An arginine on a loop marked one edge of this site on the Rap1a immunity protein domain-containing protein from Acetobacteraceae. The rest was largely helical, with glycines and aliphatic side chains set among charged residues and histidines.

The target sequence, possibly a single domain of the protein, was: MRALLLALLLVSGGAAAQGPDSTAAILPGCRAHLEGRHDRLEAEGICLGRLAVLLSNLDLIGACPPARPEIRPTLRILVDYMEKRPERWGEPFGRFGAEALRAAWPCPAAGR

The starting design was a 70-residue helical minibinder: SEVLEAIRELIEILRDEDSLPMFLLREAVERGSSLDTLMDIVSYVIYEIPNPEARRLFAEIKRMYREATQ

Each variant was made from the best design up to that point, called the parent sequence. All structures and outcomes here were computed predictions, and none was tested by experiment.

The first variant was F23L+S43K. On the binder's second helix, F23 rested against target L41, while S43 on its third helix grazed target G49, A52 and V53. The predicted effect on binding was severely detrimental, and no reliable binding arrangement emerged. Lysine may have been too long for the space facing G49, although neither edit was tried alone.

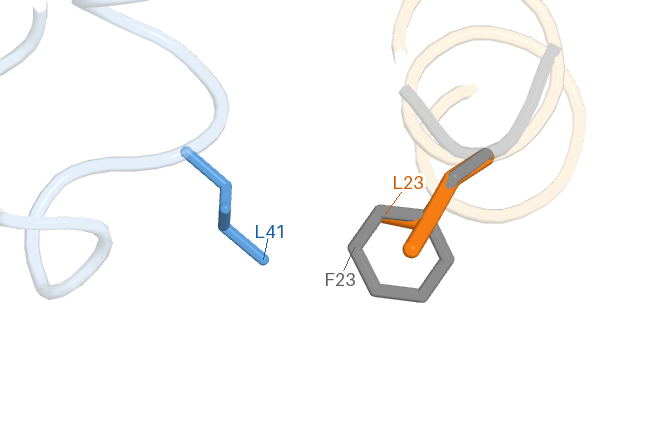
F23L is overlaid on the parent's pose beside target L41, with the old side chain gray, the new one orange and the target blue. These views use one predicted model apiece and draw its polar contacts as dashes; the text follows the consensus of the predictions, so the two can differ.

R8L+S43A changed the same serine along with R8, a first-helix residue with no lasting target contact. For this binder, the pair was predicted to help binding greatly, and both edits entered the parent sequence. L8 stayed out of the interface, and A43 brushed the same residues as the serine had. A methyl group plausibly suited that nonpolar patch better than a hydroxyl, but L8 could have contributed through the binder's fold.

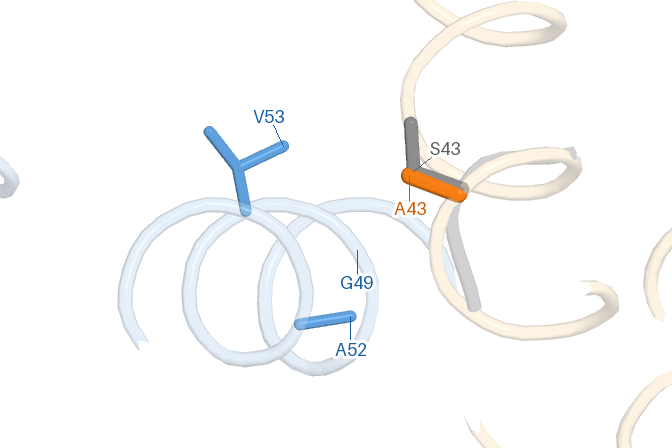
S43A is shown with target G49, A52 and V53.

L20F replaced a second-helix leucine that only just reached target H33 and E44. Relative to the parent sequence, modelled binding improved, and the edit was kept. F20 lay against target H33 and H38, and binder D40 gained contact with target I46. The broad aromatic ring probably met the histidines better than leucine could.

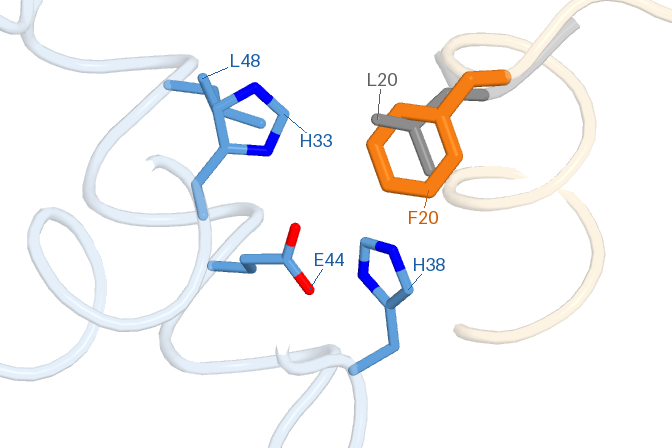
L20F is shown with target H33, H38, E44 and L48.

Y47L altered a third-helix tyrosine that nestled against target A52, L55, R68 and I71. Its backbone hydrogen-bonded to R68, the loop arginine, and its side chain to the backbone of target P69. For binding to the target, the edit was predicted to be highly detrimental. Leucine retained A52, L55 and I71 but lost R68 and P69, suggesting that the hold on the loop mattered.

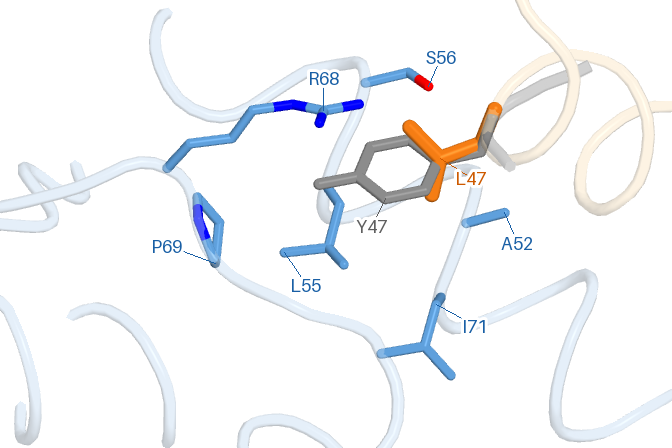
Y47L is shown with target A52, L55, R68, P69 and I71.

R31V changed a second-helix arginine that skimmed target L41. The edit appeared to leave predicted affinity higher, and it joined the parent sequence. V31 made only glancing contact with target E42, so the contacts did not explain the gain.

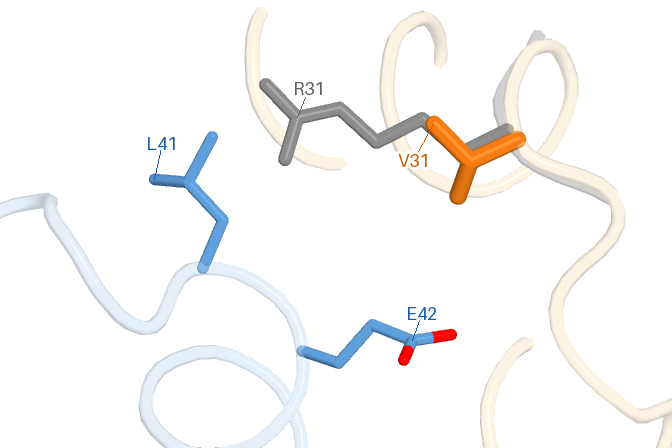
R31V is shown with target L41 and E42.

Next came F20T+S33H. F20 now leaned on target H33, H38 and E44, while S33, in a binder loop, touched and hydrogen-bonded to target E42. The computed effect on binding was strongly unfavorable. T20 scarcely reached target H33, and binder F23 lost target L41. The new histidine touched E42 without a hydrogen bond, though binder T37 formed one. Losing the ring at position 20 was a likely cost, but either edit could have been responsible.

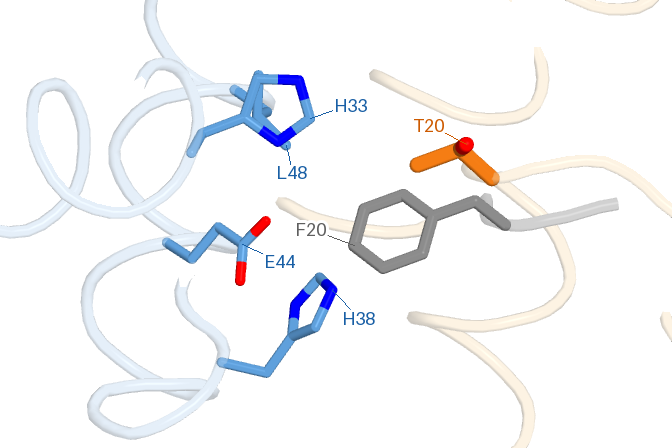
F20T is shown with target H33, H38, E44 and L48.

Y47R returned to the tyrosine that linked target A52 and L55 with the loop. For this binder, the edit was expected to hinder binding badly. R47 kept the nonpolar contacts and a hydrogen bond to target P69, but lost its packing and backbone bond with target R68. The two positive charges, now close together, probably repelled each other.

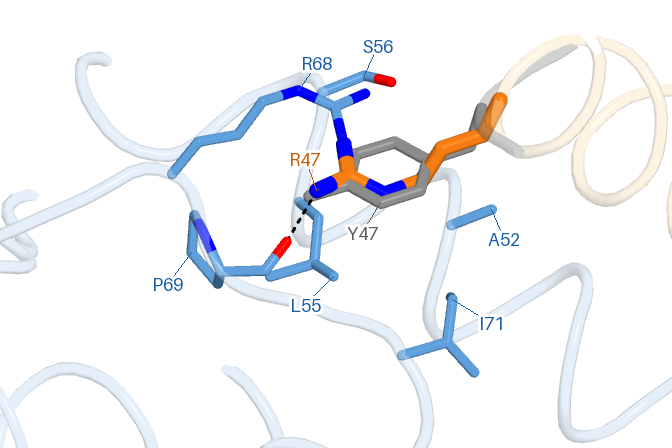
Y47R is shown with target A52, L55, R68, P69 and I71.

E27D+Y47W enlarged that same loop-facing residue and shortened E27, which met target L41 from the second helix. Relative to the parent sequence, predicted binding was about unchanged, and the pair was not adopted. D27 still touched L41, while binder L24 lost target G45. W47 gave up the hydrogen bond to target P69 but kept the backbone bond to R68 and spread onto S56 and P69. The wider ring may have made up for the missing bond.

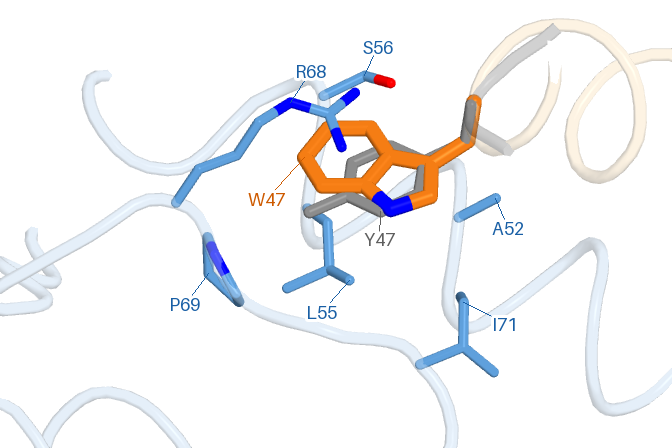
Y47W is shown with target A52, L55, S56, R68, P69 and I71.

Y44S+Y47I exchanged two third-helix tyrosines: Y44, which covered target L48 and I71, and Y47 beside the target loop. For binding to the target, the combination was modelled as very detrimental. The binder could no longer be placed with confidence, perhaps because too much aromatic surface had gone at once.

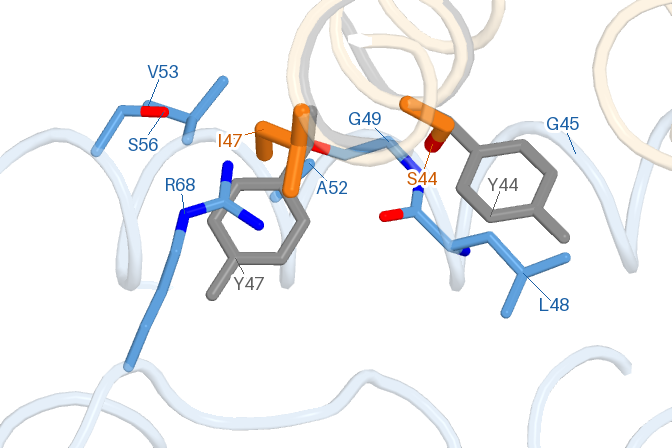
Y44S+Y47I is overlaid on the parent's pose near target G45, L48, A52 and R68.

F20Y+Y47R added a hydroxyl to the ring facing target H33, H38 and E44, and again replaced the tyrosine next to target R68. The pair seemed to leave predicted affinity lower. R47 once more sat near R68, while Y20 kept its packing and hydrogen-bonded to H38 and E44. The decline was smaller than with Y47R alone, hinting that Y20 offset some of the cost.

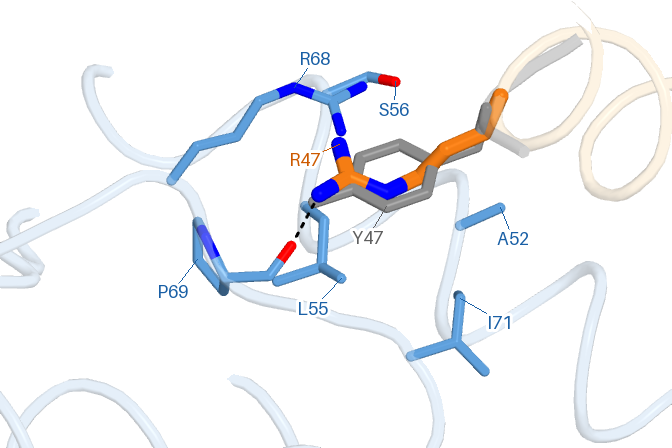
Y47R is shown among target A52, L55, S56, R68, P69 and I71.

F20R+Y47F changed the same two rings, one by the target histidines and one by the loop arginine. The predicted effect on binding was heavily detrimental. R20 hydrogen-bonded to target H38 and formed a salt bridge with E44 but left H33, and binder L24 lost target G45. F47 engaged neither R68 nor P69. Tyrosine's hydroxyl may have helped seat it against the loop, though the two edits could not be judged separately.

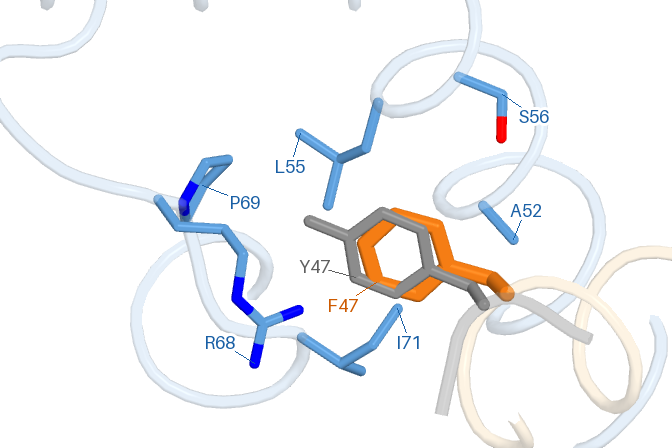
Y47F is shown with target A52, L55, R68, P69 and I71.

F20M put a flexible chain in place of the ring that met target H33, H38 and E44. For this binder, the edit was predicted to hinder binding. M20 merely brushed H38, and binder L24 slipped off target G45. As with the original leucine, hydrophobicity alone apparently could not match a flat ring.

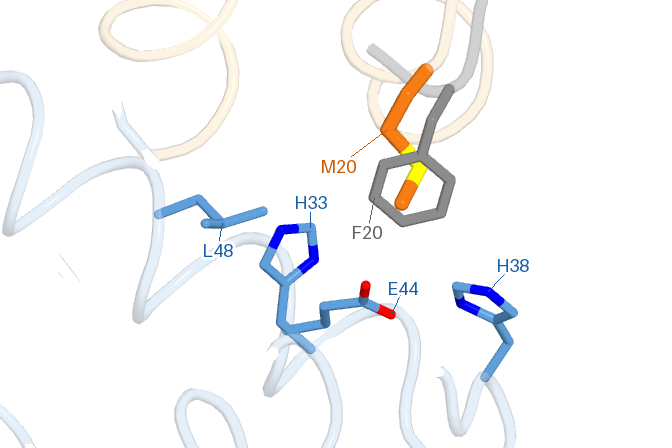
F20M is shown with target H33, H38, E44 and L48.

I41V trimmed a third-helix isoleucine that sat over target G45. Relative to the parent sequence, computed binding deteriorated. V41 still touched G45, although binder L24 no longer did. Glycine leaves a hollow on a helix surface, and the shorter valine presumably filled it less well.

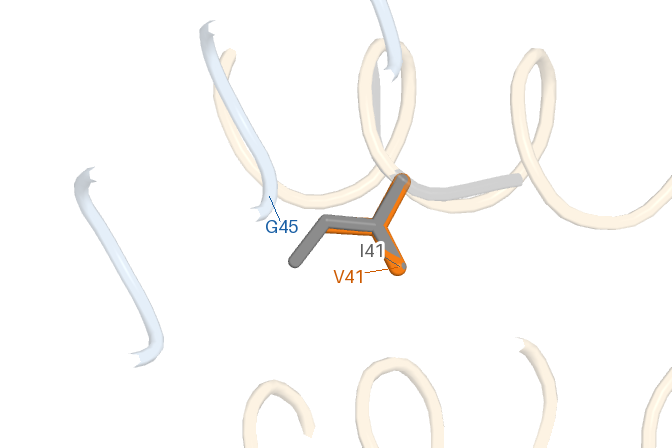
I41V is shown with target G45.

V31A shrank the valine that lightly touched target E42. For binding to the target, the edit was predicted to be roughly neutral, and the parent sequence kept valine. A31 had no persistent contact, so the earlier gain may have come more from removing arginine than from adding valine.

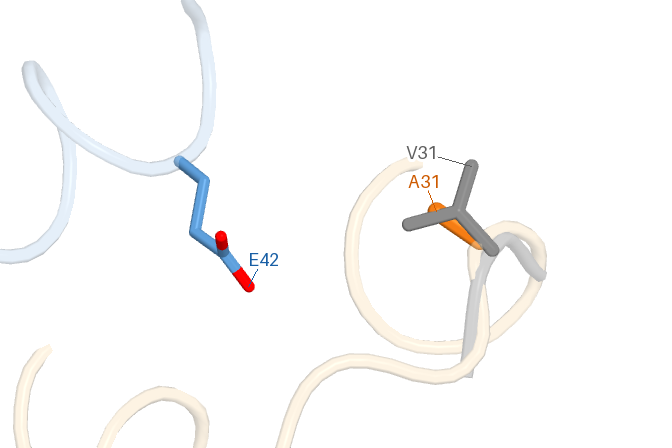
V31A is shown with target E42.

F20H+L24Q made two second-helix residues polar: F20, against target H33, H38 and E44, and L24, against target L41 and G45. The pair appeared to leave modelled affinity about where it was, and was not carried forward. Both new side chains hydrogen-bonded to E44, and Q24 also bonded to the backbone of L41. These bonds may have balanced the lost packing.

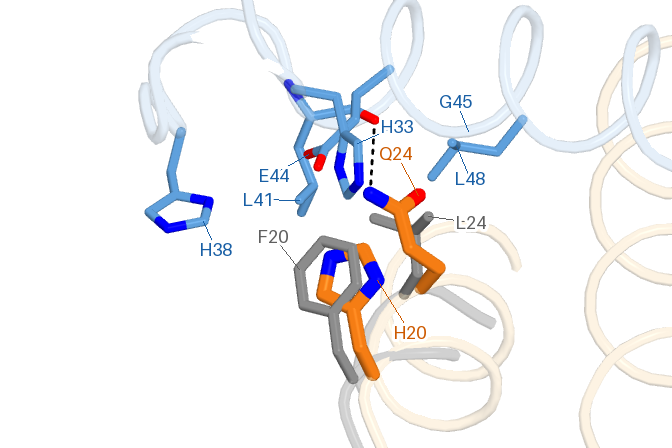
F20H+L24Q is shown with target H33, H38, L41, E44 and G45.

F23N swapped the ring resting on target L41 for a small amide. The predicted effect on binding was essentially neutral, and the parent sequence stood. N23 made no stable contact and binder L24 lost target G45, which suggested that neither lost contact counted for much.

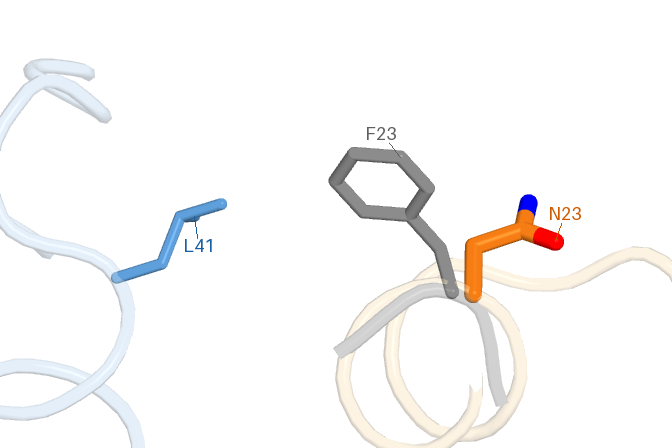
F23N is shown with target L41.

F20V+Y44L put aliphatic side chains in place of F20, by the target histidines, and Y44, on target L48 and I71. For this binder, the pair was predicted to hinder binding sharply. V20 fell out of contact, while L44 kept L48 and I71 and added A52. Binder L24 and D40 also lost target G45 and I46, respectively. The uncovered histidines were a plausible cause, but a cost from Y44L could not be excluded.

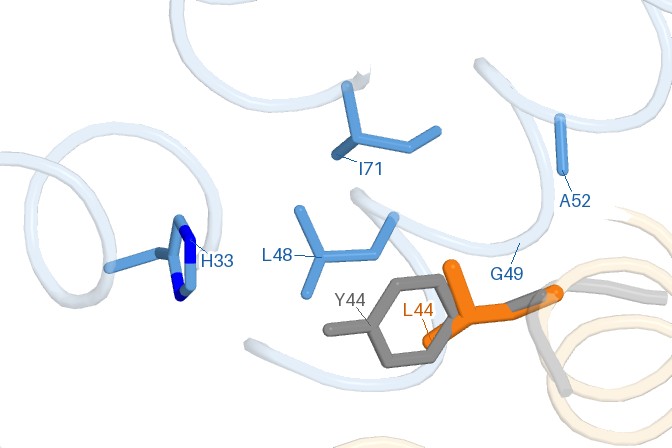
Y44L is shown with target H33, L48, G49, A52 and I71.

The best design overall carried R8L+L20F+R31V+S43A and was predicted to bind far better than the start, with a confidently modelled interface: SEVLEAILELIEILRDEDSFPMFLLREAVEVGSSLDTLMDIVAYVIYEIPNPEARRLFAEIKRMYREATQ

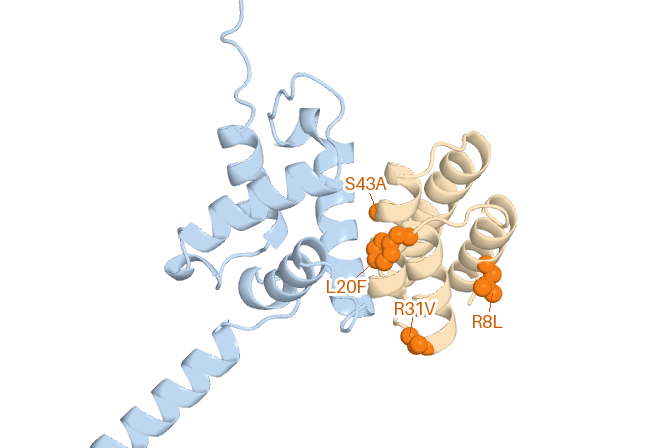
The final complex is shown with the target pale blue, the binder pale orange and the side chains that differ from the start as orange spheres.

For this target, the predictions favored aromatic rings at binder positions 20 and 47. Position 47 called for tyrosine, or possibly tryptophan, covering target A52, L55 and I71 while reaching R68 and P69. Position 20 favored phenylalanine against target H33 and H38, with tyrosine promising and histidine tolerated alongside Q24. Between them, isoleucine was preferred to valine at binder position 41, over target G45, and alanine probably suited position 43. Binder Y44 on target L48 and I71, the salt bridge from D40 to target R50 and the hydrogen bond from S33 to target E42 also featured, though none was tested in isolation. Position 23 accepted asparagine, and position 31 did well with valine or alanine. The predictions argued against leucine or a positive charge at 47, a side chain without a ring at 20 and, less certainly, a long one at 43.